# Mutating a minibinder against UPF0102 protein B0F87_102487

The target is UPF0102 protein B0F87_102487 from Gammaproteobacteria.

Target sequence: MLFTKLKTKAAHLLRGESAEEQAHDFLIDKGLKPVCRNFRCKQGELDLIMTDKLTPVIIEVRFRKTDKYGSAVESITRAKQSRIIAATHIYLSSHKTDGPIRFDVVAISGNGNIDWVQNAF

Starting binder: QPLPISEADREYLLEAIERRREIIRELRRAYPEESPSLSPERAAEYLREVDEIVAPLQEKIERYERALQ

Structure prediction before any mutation:
Amino acid sequence: MLFTKLKTKAAHLLRGESAEEQAHDFLIDKGLKPVCRNFRCKQGELDLIMTDKLTPVIIEVRFRKTDKYGSAVESITRAKQSRIIAATHIYLSSHKTDGPIRFDVVAISGNGNIDWVQNAF
Amino acid sequence: QPLPISEADREYLLEAIERRREIIRELRRAYPEESPSLSPERAAEYLREVDEIVAPLQEKIERYERALQ
Repeated sequence: MLFTKLKTKAAHLLRGESAEEQAHDFLIDKGLKPVCRNFRCKQGELDLIMTDKLTPVIIEVRFRKTDKYGSAVESITRAKQSRIIAATHIYLSSHKTDGPIRFDVVAISGNGNIDWVQNAF
Repeated sequence: QPLPISEADREYLLEAIERRREIIRELRRAYPEESPSLSPERAAEYLREVDEIVAPLQEKIERYERALQ
């Protein structure tokens, strides 16, 4: 039945397909403005770049099969943090921005729970 | 100065809006095609169910539109 097919399509769009899509939608709902997704350079990769008012926010998106693990921040190695910071400086070098930069983590569990840690590192 | 939205992320949001608008249009079009054989009570239930699906889609469209401003 056409109506049932449309209900299924609507449910898929409201849920999002990937952890990165779910994080992006979640943060837009929280009032962050989108900037760029999946920036890559020699030094590293940035999952999401957004702004919170005037503050650039770099978001690392993590997927967990369960929500039983500890803090999402504790699962990011210092080497990974250094690569994120380095890639951020590369991205911002082409943009005339002054002021603080914020690094957040969004962890998404297999059951759809979202854990947002602002100023994670 | 705030960072500008990338062209790719703008296109992503515009496509996300259009996918949701298309589903809304299809849902509203489907009611006249499927309702003529329904009792008044079941037709009213159908319309209520359509509205319940459309509302969150429309809210997301509006959020994306604001994010693009």

Every structure and binding outcome here comes from prediction, and none has been measured.

## 1. Ala8→Glu

The predicted affinity with Ala8→Glu is unaltered. This position in the binder's first helix makes no lasting contact as alanine or glutamate, so the new charge has no partner on the target. The starting design remains the incumbent.

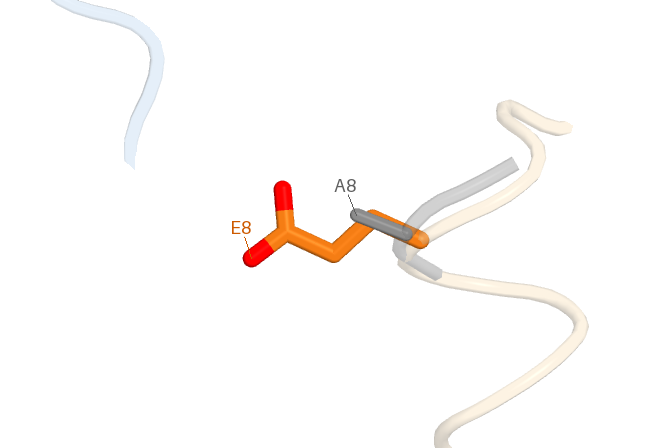
Ala8→Glu, with the old side chain gray and the new one orange; target residues, blue in close-ups, are too distant to appear here. Here and below, any dashes link polar atoms that lie close in one sampled model; some don't hold up in repeat predictions, and the text doesn't count them.

## 2. Glu34→Gln

Given Glu34→Gln, the binder is expected to bind no differently. Glu34, in the first helix, only grazes the target's Met1, Leu2 and Phe3, and glutamine grazes just Met1. The charge seems to contribute little in this design, and the incumbent stays.

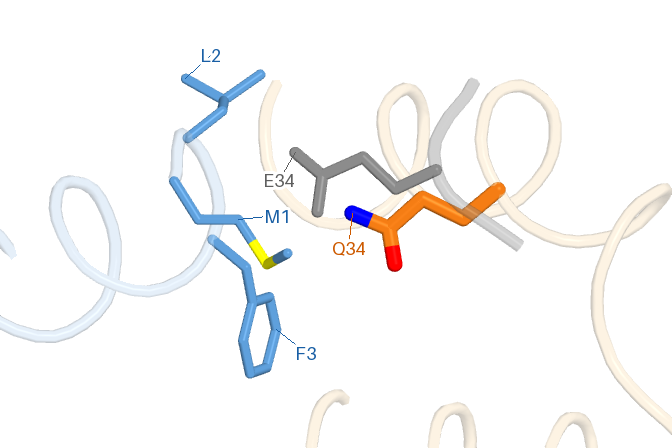
Glu34→Gln beside target Met1, Leu2 and Phe3.

## 3. Arg66→Val

Arg66→Val comes out as probably indistinguishable from the incumbent in predicted binding. Either side chain on the second helix merely brushes target Lys33, leaving little to gain or lose. Arginine stays.

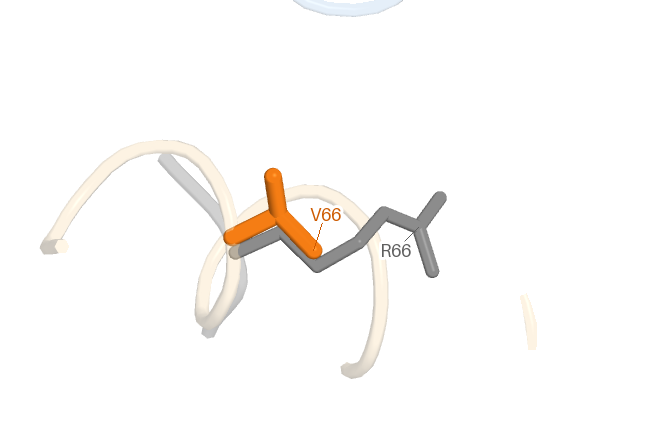
Arg66→Val, with no target residue near enough to show.

## 4. Ile23→Ala

Computed affinity is about the same with Ile23→Ala, which is not kept. The first-helix isoleucine lies against target Lys9, Ala10 and Leu13, whereas alanine reaches only Leu13. Neighbours may compensate: binder Leu27 picks up target Ala10 and Leu13, and binder Arg20 trades its hydrogen bond to the Leu13 backbone for a salt bridge with target Glu17.

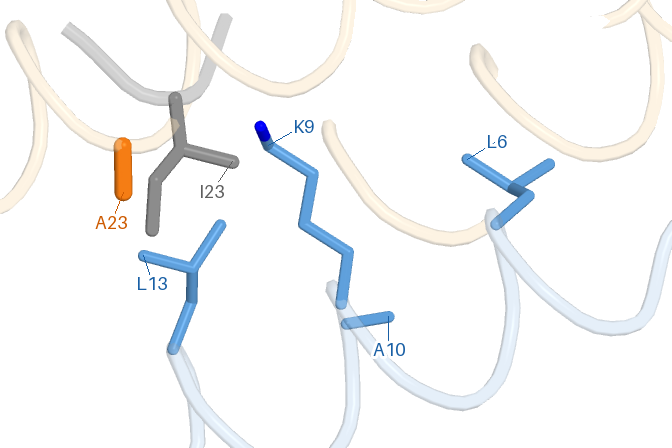
Ile23→Ala with target Leu6, Lys9, Ala10 and Leu13.

## 5. Pro56→Ala

With Pro56→Ala, the binder is predicted to bind better. Both residues rest against target Leu14, so the contacts do not explain the gain. Proline lacks the backbone NH that a helix uses for hydrogen bonding, and alanine may simply steady the second helix. This mutant becomes the incumbent.

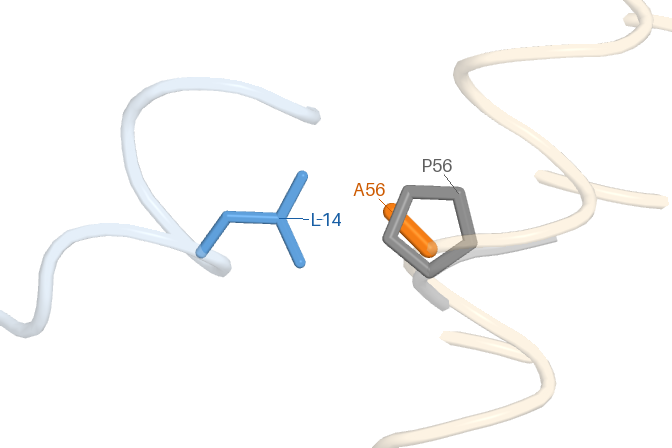
Pro56→Ala next to target Leu14.

## 6. Glu34→Tyr

The prediction flags Glu34→Tyr as probably looser than the incumbent. In the Ala56 design, Glu34 sits against target Met1 and Leu2 and hydrogen-bonds to the Leu2 backbone. Tyrosine loses that bond and leans on target Leu2 and Phe3, while binder Glu49 and Ile53 lose touch with Phe3. The added ring may compete with the second helix for that side chain. Glutamate stays.

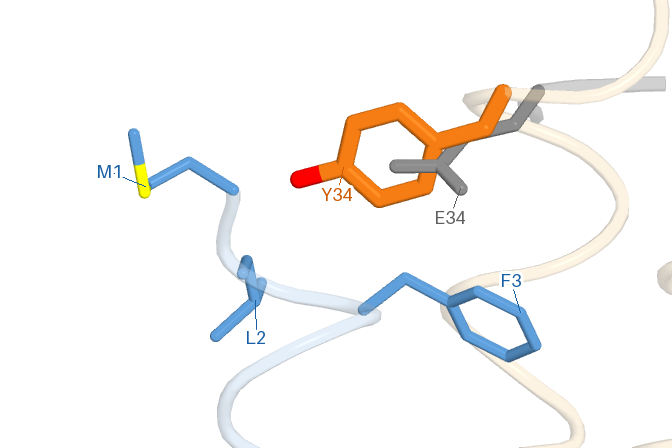
Glu34→Tyr with target Met1, Leu2 and Phe3.

## 7. Leu27→Tyr

Modelled affinity is compromised by Leu27→Tyr. The first-helix leucine nestles against target Phe3 and Leu6. Tyrosine keeps both, reaches target Lys7 and hydrogen-bonds to the backbone of Leu6 and Lys7, but binder Ile53 loses Phe3 and Lys7. Plausibly, the larger ring disrupts packing worth more than its new bonds. Leucine stays.

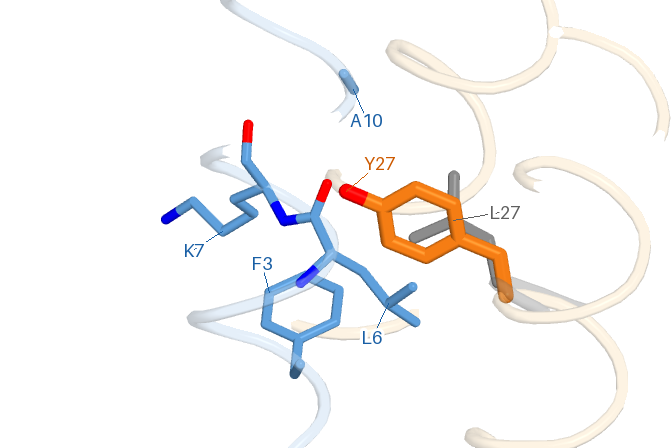
Leu27→Tyr among target Phe3, Leu6, Lys7 and Ala10.

## 8. Ile5→Leu

If the binder is given Ile5→Leu, binding is expected to stay much the same. This loop residue keeps target Pro34 and adds Val35, while binder Leu13 slips off Pro34. It looks like an even trade between similar hydrophobic groups, and the incumbent stands.

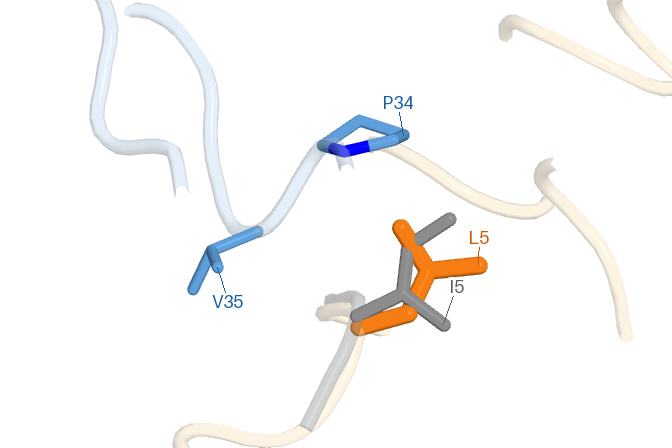
Ile5→Leu beside target Pro34 and Val35.

## 9. Arg63→Lys

Arg63→Lys registers as probably level with the incumbent in computed binding. From the second helix, either residue forms a salt bridge with target Asp29, suggesting that either positive group will serve. The mutation is not carried forward.

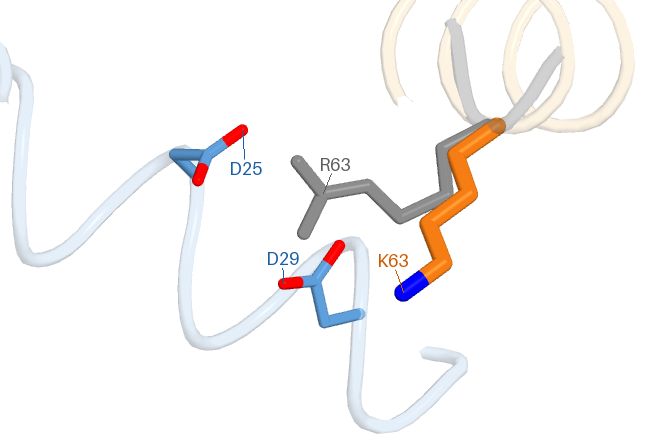
Arg63→Lys with target Asp25 and Asp29.

## 10. Ala67→Ser

Predicted affinity is unaltered by Ala67→Ser. Both small residues, late in the second helix, touch target Pro34, and the serine hydroxyl finds no hydrogen bond on the target. Alanine stays.

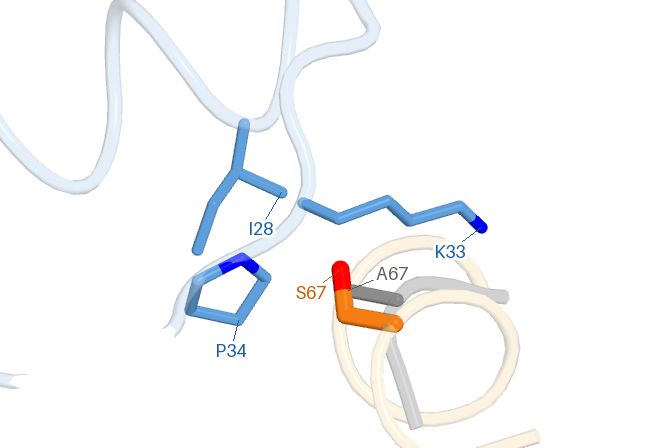
Ala67→Ser near target Ile28, Lys33 and Pro34.

## 11. Gln1→Asn

A binder carrying Gln1→Asn is predicted to bind no differently. The terminal glutamine only skims target Lys96 and Thr97, and the shorter asparagine has no persistent contact. Binder Pro2 also leaves target Leu54, apparently at little cost. The incumbent is unchanged.

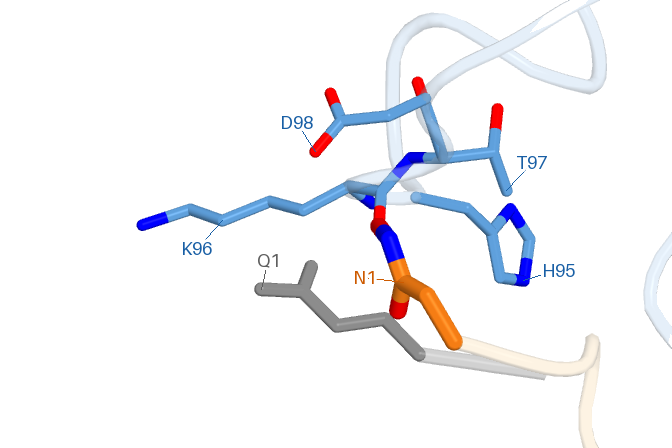
Gln1→Asn with target His95, Lys96, Thr97 and Asp98.

## 12. Leu3→Gln

Leu3→Gln is flagged as probably looser than the incumbent in modelled binding. From the binder's opening loop, leucine fits into a largely hydrophobic pocket of target Val35, Thr51, Pro56, Tyr91, Leu92 and His95. Glutamine retains packing only with Val35 and makes a hydrogen bond to Tyr91. That bond seems poor payment for the lost nonpolar contact, and leucine stays.

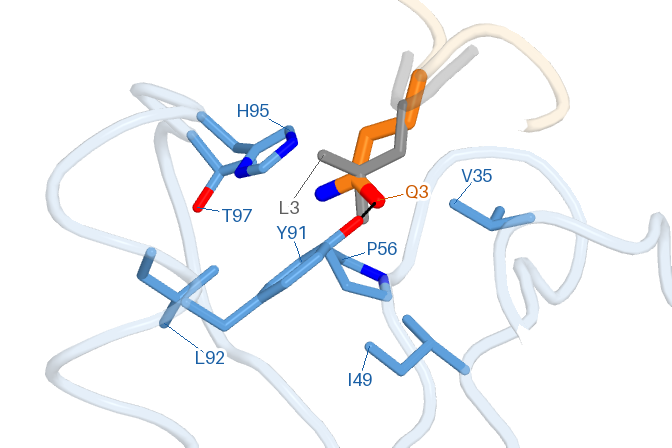
Leu3→Gln amid target residues including Val35, Pro56, Tyr91, Leu92 and His95.

## 13. Tyr46→Phe

Computed affinity drops with Tyr46→Phe. The second-helix tyrosine touches target Met1 and Phe3. Phenylalanine holds only Phe3, and binder Ile53 loses its own contact with that ring. The hydroxyl may help seat the target's N-terminus, although it shows no hydrogen bond to the target. Tyrosine is retained.

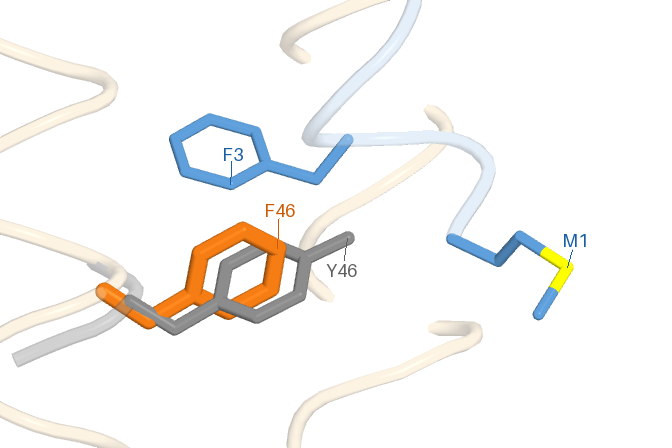
Tyr46→Phe beside target Met1 and Phe3.

## 14. Lys60→Gln

Given Lys60→Gln, the binder is expected to bind better. This second-helix lysine pairs with target Asp29 in the starting design, but in the incumbent it only brushes target Asp25. Glutamine lies against target Leu14 and hydrogen-bonds to its backbone. A neutral amide with a definite partner appears more useful than a loosely engaged charge. Gln60 joins Ala56 in the new incumbent.

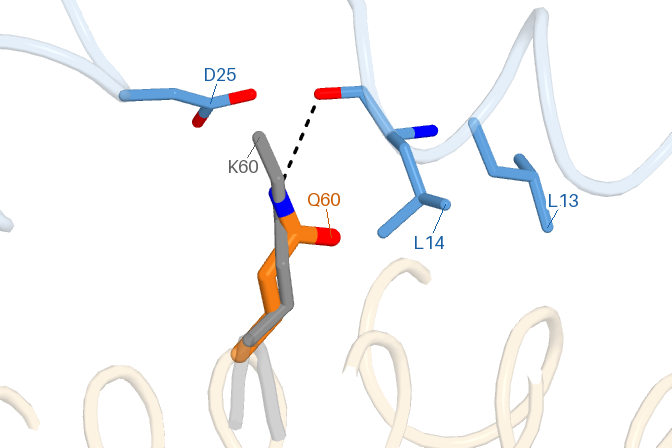
Lys60→Gln with target Leu13, Leu14 and Asp25.

## 15. Asp9→Leu

The prediction marks Asp9→Leu as probably tighter than the incumbent. Early in the first helix, aspartate hydrogen-bonds to target His24 and touches Arg37. Leucine gives up the bond but spreads across His24 and the target strand residues Pro34, Val35, Cys36 and Arg37.

Elsewhere, binder Tyr64 gains target Ile28, binder Tyr12 comes away from His24 and Arg37, and binder Ser6 loses its side-chain bond to the Val35 backbone. Covering this patch with a nonpolar group apparently outweighs those losses. Leu9 is carried forward.

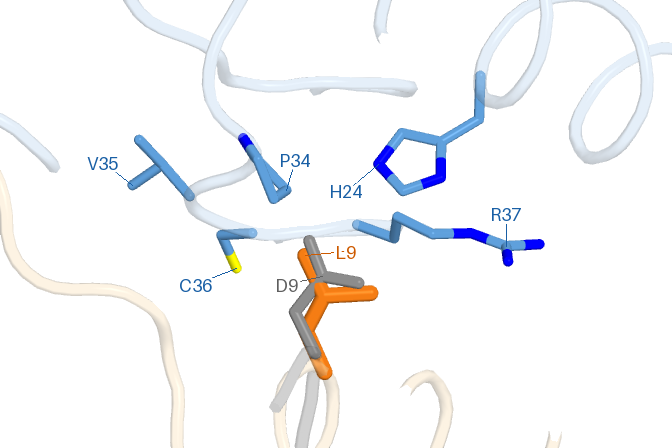
Asp9→Leu against target His24, Pro34, Val35, Cys36 and Arg37.

## 16. Arg63→Lys

On the updated incumbent, predicted affinity with Arg63→Lys is again unaltered. Lysine preserves the salt bridge to target Asp29 and picks up target Ile28 as binder Tyr64 lets go of it. Charge still seems to count for more than exact shape, and arginine stays.

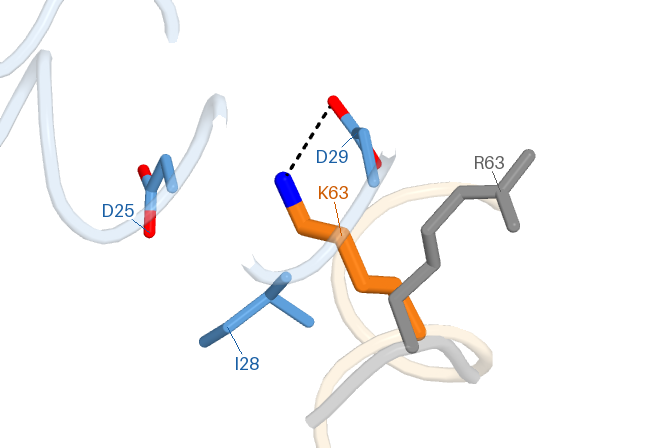
Arg63→Lys with target Asp25, Ile28 and Asp29.

## 17. Leu27→Tyr

If this incumbent is given Leu27→Tyr, it is predicted to bind far worse. Tyrosine again bonds to the backbone of target Leu6 and Lys7, but now loses leucine's contact with target Phe3. Binder Glu34 no longer rests on target Leu2, and binder Leu38 and Tyr46 lose target Met1.

A new salt bridge from binder Glu26 to target Lys9 does not rescue the mutant. As before, the bulky ring seems to unsettle the packing around the target's N-terminal helix, and the mutation is dropped.

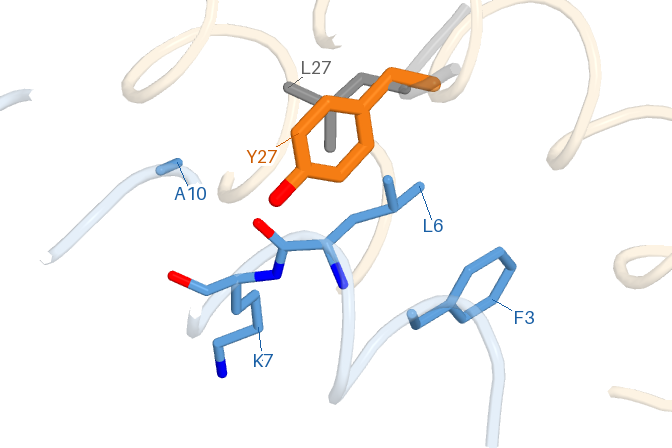
Leu27→Tyr beside target Phe3, Leu6, Lys7 and Ala10.

## The final design and what the target wants

The best design combines Asp9→Leu, Pro56→Ala and Lys60→Gln, and is predicted to bind far better than the start, with a confidently modelled interface.

Final sequence: QPLPISEALREYLLEAIERRREIIRELRRAYPEESPSLSPERAAEYLREVDEIVAALQEQIERYERALQ

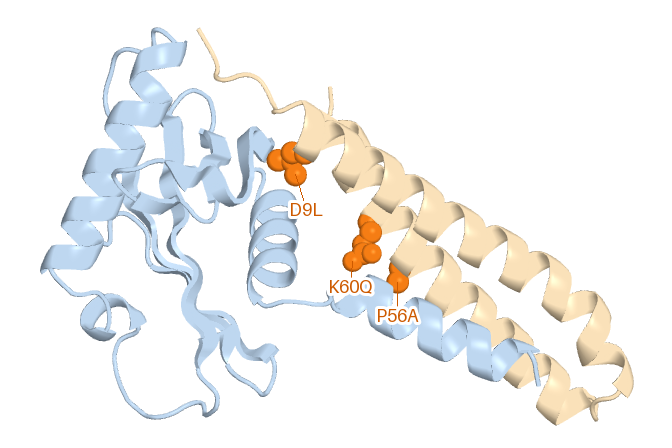
The final complex, with the target pale blue, the binder pale orange and side chains that differ from the start as orange spheres.

The predictions favor hydrophobic coverage of two regions. On the target's strands and adjoining helices, they favor leucine at binder position 3, in the pocket around target Val35, Tyr91 and Leu92, and at position 9, over target His24 and Pro34 through Arg37. The polar alternatives, glutamine at 3 and aspartate at 9, fare worse despite making hydrogen bonds.

At the target's N-terminal helix, binder Leu27, Tyr46, Val50 and Ile53 gather around target Phe3, while binder Glu34 bonds to the nearby backbone. Here the predictions favor leaving the fit alone: avoid tyrosine at 27 or 34, and keep the hydroxyl at 46.

Along the binder's second helix, they prefer alanine over proline at 56 and glutamine over lysine at 60, both beside target Leu14, and accept arginine or lysine at 63 opposite target Asp29. The mutations tried at binder positions 1, 5, 8, 23, 66 and 67 make little difference. Overall, the predictions favor new hydrogen bonds only where the existing hydrophobic packing survives.